Target, the NADH:ubiquinone oxidoreductase 30kDa subunit domain-containing protein of a Thermoproteota archaeon: MSQDLEKRLKEILPYAEIYKIYKNKYYAKIPKDKWLESAKKLKDAGFVLLSAVTAVDRLNSIEVMFICRRLEANGLVIVGTLIDRNDPRILSLVPIWEGAHFHERETFDLMGVYFEGNPDLRRILLPDHWVGHPLRKDYKW

Starting design, a 64-residue minibinder: MESIEELIDQLRESLQKKMQEMRENNGNEGSVAEAIREVRLELLKLFSGFDYDPLVFIILKIYL

The site on the target spanned helices (including F102, H103, E106 and L110), strands (including K25, S51, T54, I67 and R69) and loops (including I124 to P127, W130, L135 and W141). All structures and outcomes here were computed, and none was confirmed by experiment. The starting design could not be placed on the target with confidence. Each mutant was built on the current lead, and edited positions always belong to the binder.

The first mutant carried Y63->I in helix 3, where the tyrosine had no assignable contacts. Taken alone, this variant was predicted to bind about as tightly as the starting design. It too lacked a reliable pose, leaving no contacts to interpret, and the edit was dropped.

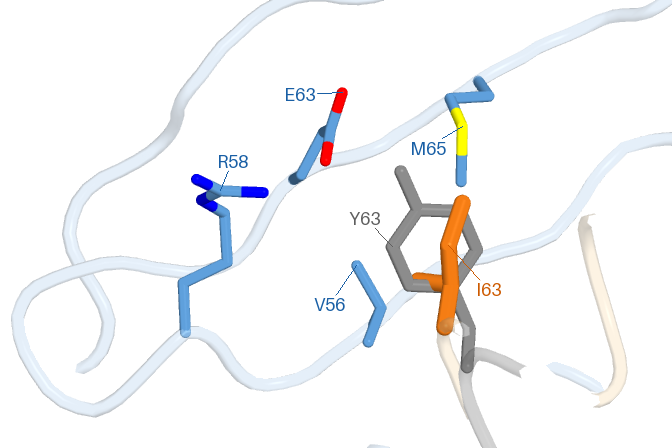
Y63->I with target V56, R58, E63 and M65, the old side chain in gray, the new one in orange and target residues in blue. Throughout, dashed lines are the polar contacts of just the one model drawn; the text goes by what most predictions agree on, which may be fewer bonds.

Next came F47->L in helix 2, again at a residue with unknown partners. By the model's reckoning, this mutant was a stronger binder, and it became the current lead. The binder now settled into a pose, with L47 against target F102 and H103. Leucine probably fitted beside these rings more easily than the larger, more rigid phenylalanine.

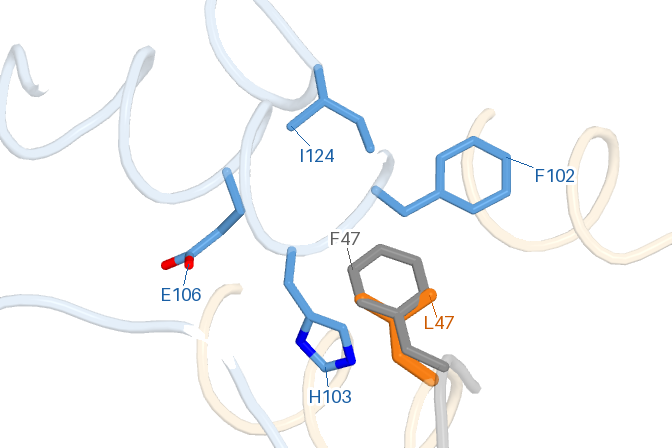
F47->L with target F102, H103, E106 and I124.

R23->K, V39->L, R40->H and D51->E were made together. R23 had grazed target W130, V39 had touched target L125, and D51 had bonded to target S51 and R69. R40, in helix 2, had hydrogen-bonded to target T54 and the A55 backbone, paired with E106 and lain against L110 and L135. The set was predicted to be unfavorable for binding and was discarded. H40 hydrogen-bonded to target E106 but no longer to T54 or A55, and the salt bridges to target E106 and R69 disappeared. Either loss could have contributed.

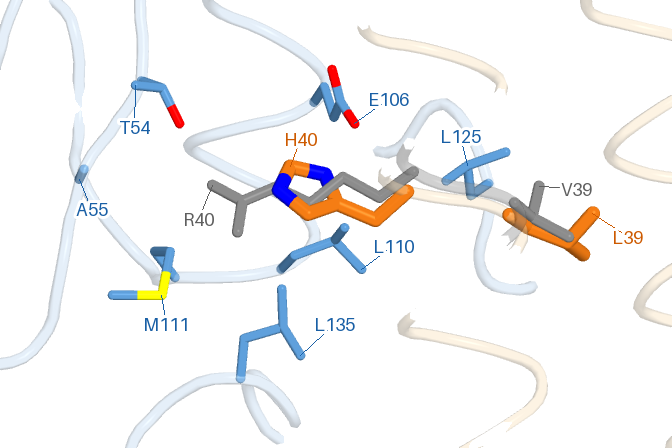
R40->H and V39->L with target T54, A55, E106, L110, L125 and L135.

L15->I and Y63->E changed a helix 1 residue resting on target L125 and a tyrosine brushing target V56, R58 and E63. With both in the binder, predicted affinity fell, and neither was kept. The new glutamate formed salt bridges with target R58 and K137, and I15 still met target L125, but binder L43 lost target I124. The added charge pairs may not have compensated for poorer packing.

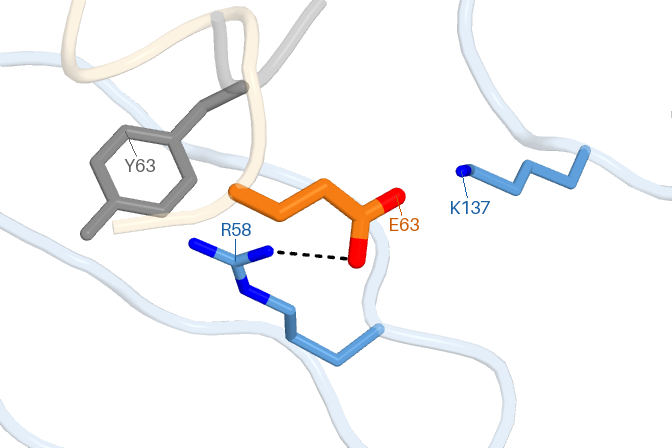
Y63->E with target R58 and K137, the old binder laid onto the new pose.

A33->K replaced a helix 2 alanine that sat against target W141. On its own, the edit was expected to leave binding about as tight as in the current lead, and it was not adopted. K33 touched the same tryptophan, presumably through its hydrocarbon stem, with no partner for its charge.

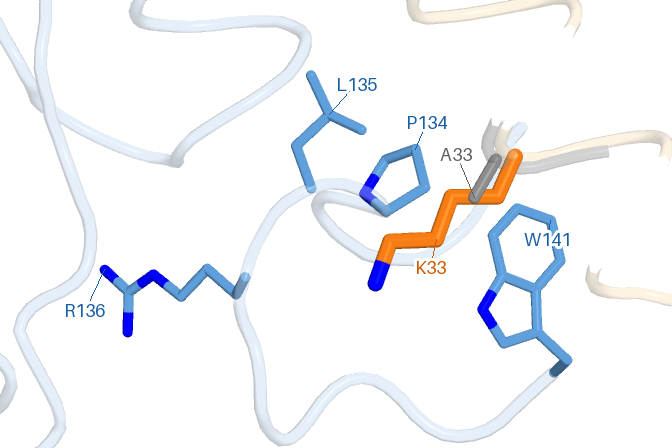
A33->K with target P134, L135, R136 and W141.

V56->T altered a helix 3 valine in contact with target I67. The model judged this mutant about as good a binder as the current lead, which stayed. T56 retained target I67 and added L76, suggesting that a similarly branched side chain could serve despite its hydroxyl.

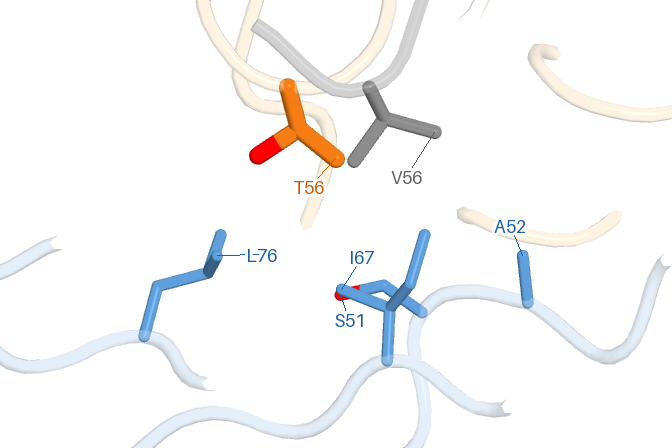
Binder V56->T with target S51, A52, I67 and L76.

The next mutant combined Q16->H, G27->A, E29->P and Y63->I. Q16 had skimmed target P127, G27 had no consistent partner, E29 had leaned on target W141, and Y63 had made only glancing contacts. The combination was computed to be favorable for binding and became the current lead. H16 hydrogen-bonded to the target L125 backbone and packed against P127, P29 kept target W141, and binder L60 reached target M65. Neither A27 nor I63 held a steady contact. The new hydrogen bond, or proline steadying the start of helix 2, might explain the gain, but neither was isolated.

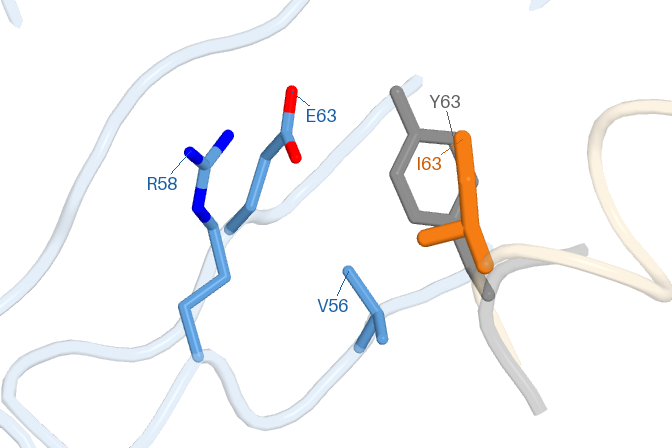
Binder Y63->I with target V56, R58 and E63.

L47->F and V56->N replaced the leucine on target F102 and H103 and the valine now on target K25 and I78. When both went in, modelled affinity fell sharply, and the pair was rejected. F47 met the same target rings, whereas N56 only grazed target K25 and L76. The result agreed with the earlier preference for leucine at 47, though a polar amide facing largely nonpolar strand residues may have added to the cost.

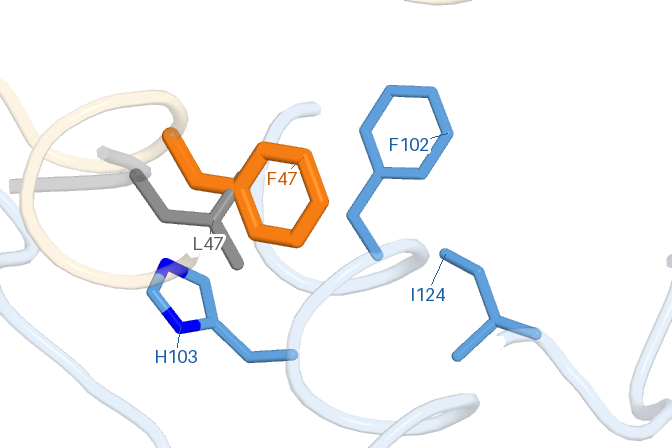
L47->F with target F102, H103 and I124.

A33->K returned alongside D51->I. A33 had touched target W141, while the loop residue D51 had hydrogen-bonded to target S51 and formed a salt bridge with R69. Taken together, the edits were predicted to match the current lead in binding and were left out. I51 lay against target R69 and held it through a backbone hydrogen bond, so the charge at 51 appeared dispensable.

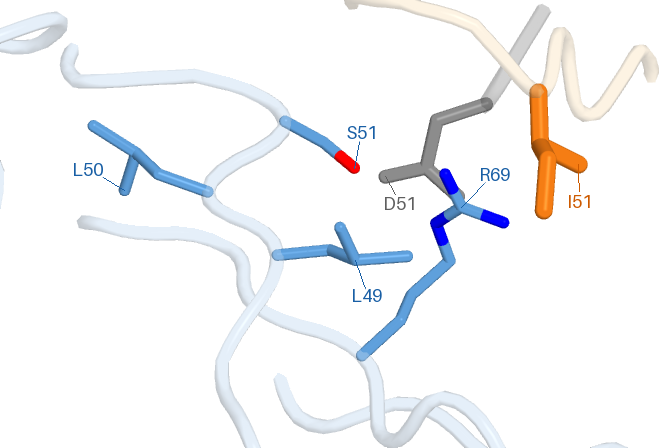
D51->I with target L49, L50, S51 and R69.

R12->D, R40->K, S48->G and L64->M followed. R12 had rested on target L125, R40 had held its network around target E106, S48 had bonded to the target S51 backbone, and L64 had touched target V56. By the model's estimate, this was a far weaker binder, and it was discarded. No reliable pose remained. Charge reversal at 12, loss of the branched arginine tip at 40 and a helix-loosening glycine were all plausible causes.

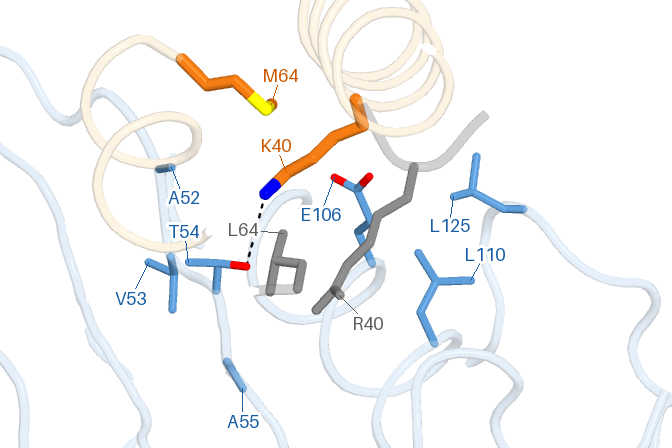
R40->K and L64->M with target A52, V53, T54, A55, E106, L110 and L125.

R12->W changed only the helix 1 arginine lying on target L125. The edit was predicted to be strongly unfavorable for binding and was not kept. The binder could no longer be placed with confidence. A rigid indole may have been too bulky beside a target loop that a flexible arginine could follow.

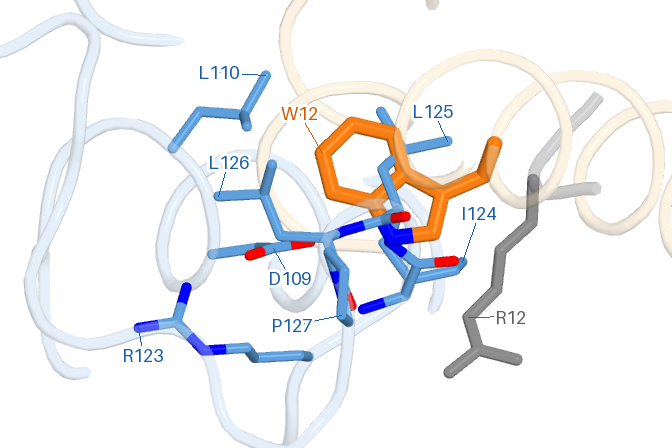
R12->W laid onto the earlier design's pose, with target D109, L110 and R123 to P127.

I8->W replaced a helix 1 residue nestled against target F102 and I124. With tryptophan in the binder, computed affinity dropped steeply, and I8 was retained. This mutant also lacked a dependable pose, possibly because the space between those hydrophobic residues could not take a double ring.

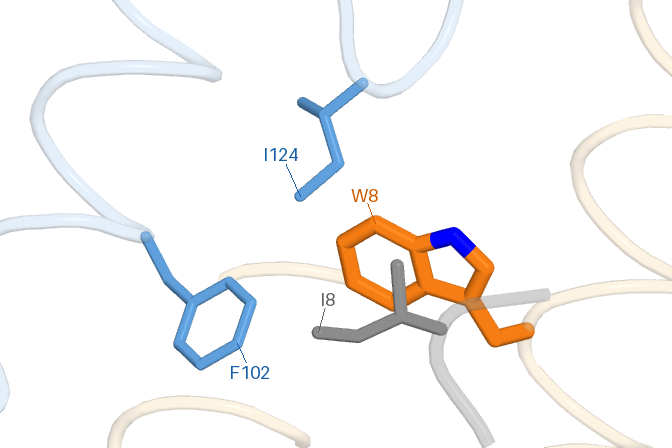
I8->W with target F102 and I124.

H16->V and P29->L altered the histidine bonded to the target L125 backbone and the proline on target W141. As a pair, they were expected to make binding much less tight, and both were dropped. V16 touched target P127, but its side chain could not hydrogen-bond. L29 reached target Y139 as well as W141, while binder I36 lost target L126. The missing bond or a shift along the target loops could have been responsible.

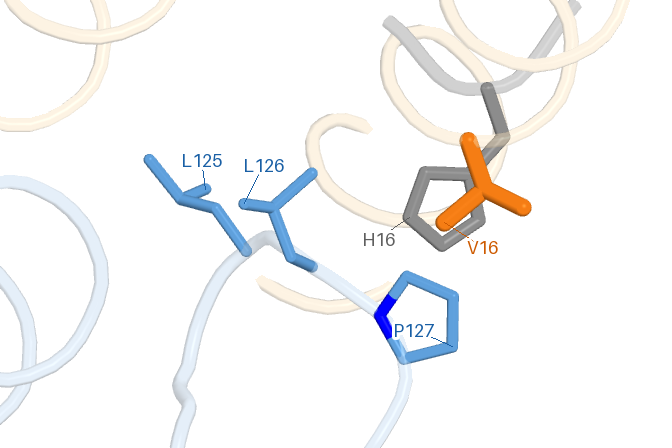
H16->V with target L125, L126 and P127.

V39->A shortened a helix 2 residue touching target L125. The model rated this mutant a stronger binder, and it became the current lead. A39 kept that contact, binder L11 joined it on target L125, and binder L43 regained target I124, although contacts with target K25 and M65 were lost. The smaller side chain probably let helices 1 and 2 close around the target loop.

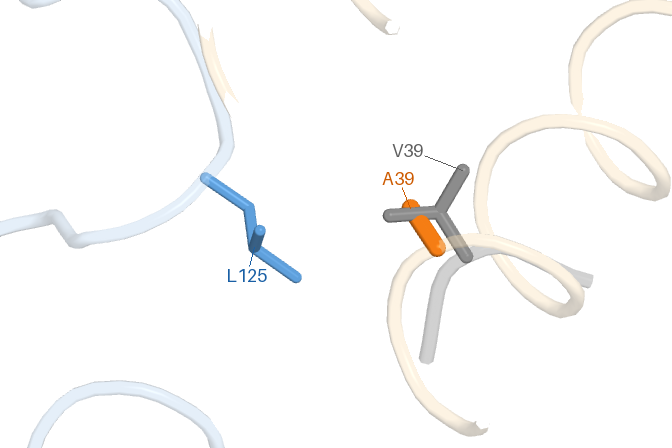
V39->A with target L125.

R40->Y and L44->Q were both in helix 2, where R40 had bonded to target T54, A55 and E106, and L44 had brushed target S51, A52 and H103. The pair was modelled as highly unfavorable for binding and was rejected. Y40 preserved the packing and the bond to target T54, but lost the A55 bond and the E106 salt bridge. Q44 hydrogen-bonded to target E106, though a neutral amide was probably a poor substitute for a positive charge.

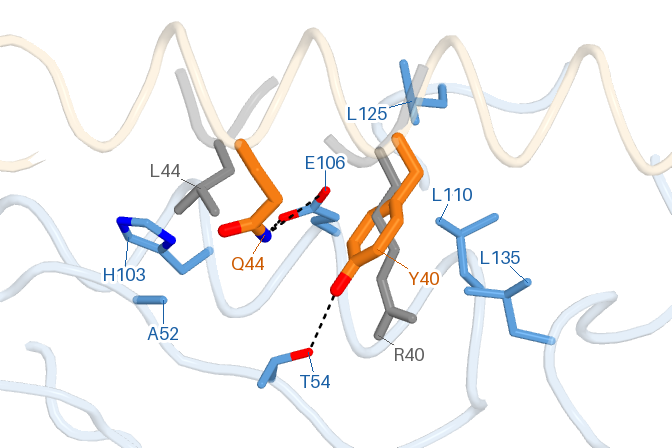
R40->Y and L44->Q with target A52, T54, H103, E106, L110 and L135.

M19->L and L55->F changed a helix 1 methionine on target L126 and W130 and a helix 3 leucine on target K25. When these went in, predicted affinity rose, and the mutant became the current lead. F55 covered target L76 as well as K25. L19 made only light contacts, but binder H16 gained target L126 and binder I36 gained target W130. Broader hydrophobic coverage in either region could have produced the gain.

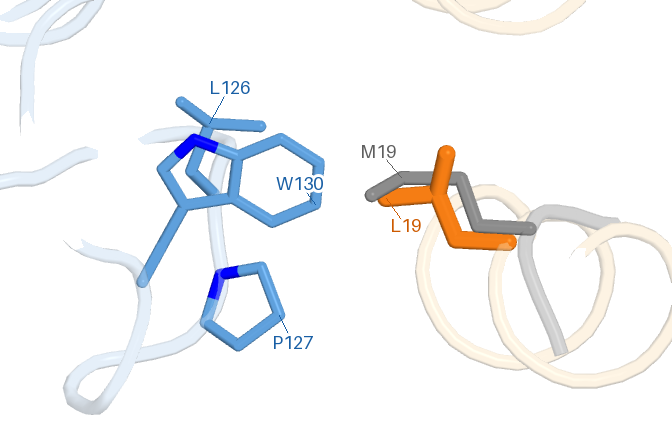
M19->L with target L126, P127 and W130.

L15->W, V32->F, R40->F and F55->E came as a group. L15 had contacted target L125, V32 target W141, R40 the pocket around target E106, and F55 target K25 and L76. Taken as a whole, the mutant was predicted to bind far less tightly and was set aside. W15 had no stable contact, and F40 made none of arginine's polar bonds. F32 stayed on target W141, while E55 paired with target K25 but lost L76. Leaving target E106 without its salt bridge was one likely cost among several.

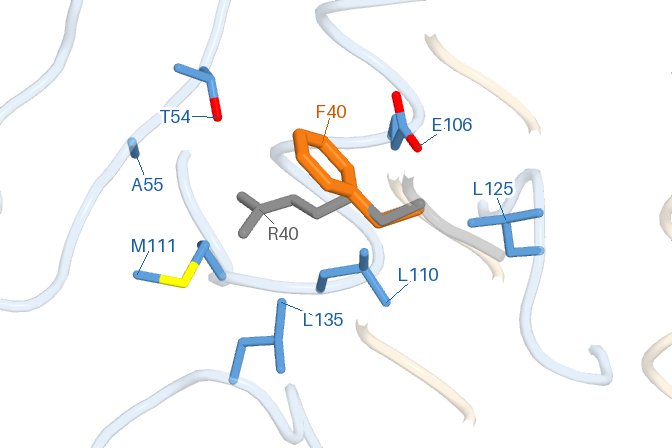
R40->F with target T54, A55, E106, L110 and L135.

I36->K replaced a helix 2 isoleucine surrounded by target L110, L126, W130, P134 and L135. By the model's reckoning, this was a much weaker binder than the current lead, so I36 stayed. No trustworthy pose emerged, most likely because burying a charge in that hydrophobic pocket was too costly.

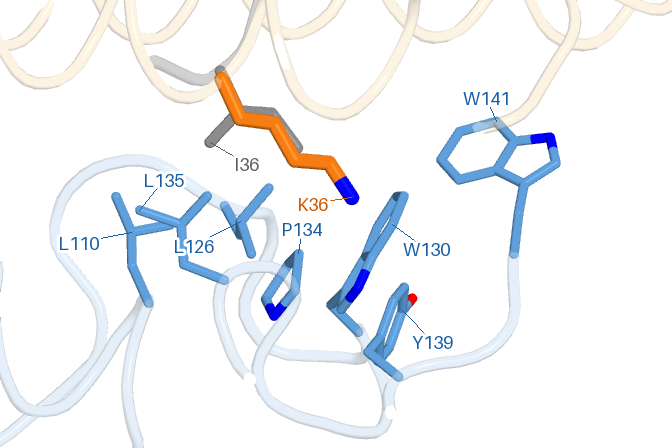
I36->K with target L110, L126, W130, P134 and L135.

A33->K and R37->Y changed helix 2 residues lying on target W141 and L135, respectively. The pair was predicted to be roughly neutral for binding and was not adopted. Both contacts persisted, and K33 also reached target L135. These positions probably lay at the rim, with room for different side chains.

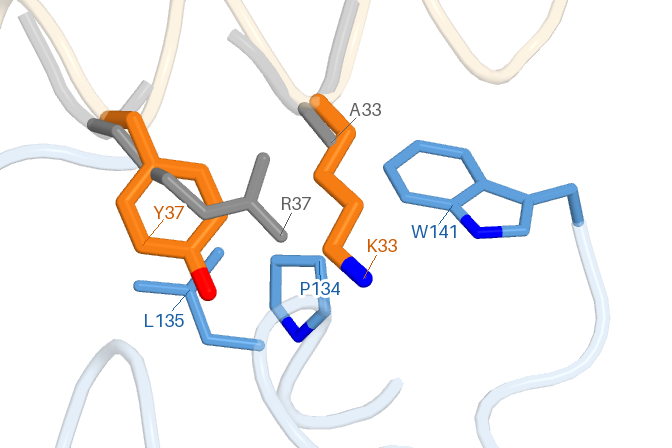
A33->K and R37->Y with target P134, L135 and W141.

The best design overall carried Q16->H, M19->L, G27->A, E29->P, V39->A, F47->L, L55->F and Y63->I. It had a confidently modelled interface and was predicted to bind far better than the start.

Final sequence: MESIEELIDQLRESLHKKLQEMRENNANPGSVAEAIREARLELLKLLSGFDYDPFVFIILKIIL

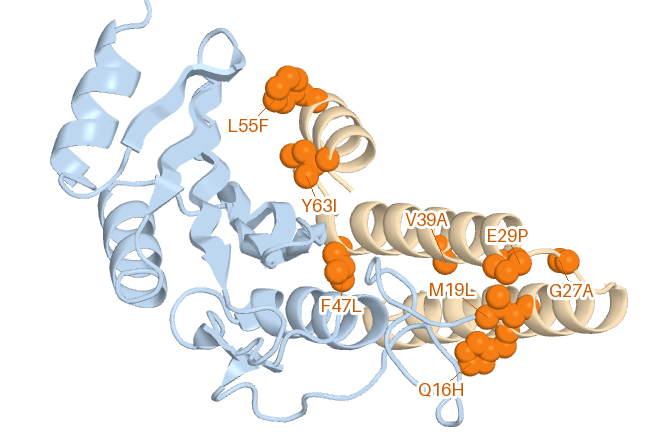
The whole final complex, with the target in pale blue, the binder in pale orange and side chains that differ from the start as orange spheres.

The predictions favored a binder anchored by helix 2, with hydrophobic I36 in the pocket formed by target L110, L126, W130, P134 and L135, and R40 bonding to target T54, A55 and E106. Every mutant that replaced R40 fared worse, although each carried other edits. Single edits supported modest bulk nearby: leucine over phenylalanine at 47 against target F102 and H103, alanine over valine at 39 against target L125, and isoleucine over tryptophan at 8 against target F102 and I124.

Around that core, the predictions favored a flexible R12 along the target loop. On the weaker evidence of combined edits, they also favored a hydrogen-bonding H16, a compact P29 on target W141, and nonpolar F55 and V56 over the target strands, with threonine tolerated at 56. Positions 33, 37 and 51 accepted quite different side chains. They argued against tryptophan at 8 or 12, a buried charge at 36, and relying on new peripheral salt bridges to make up for lost packing.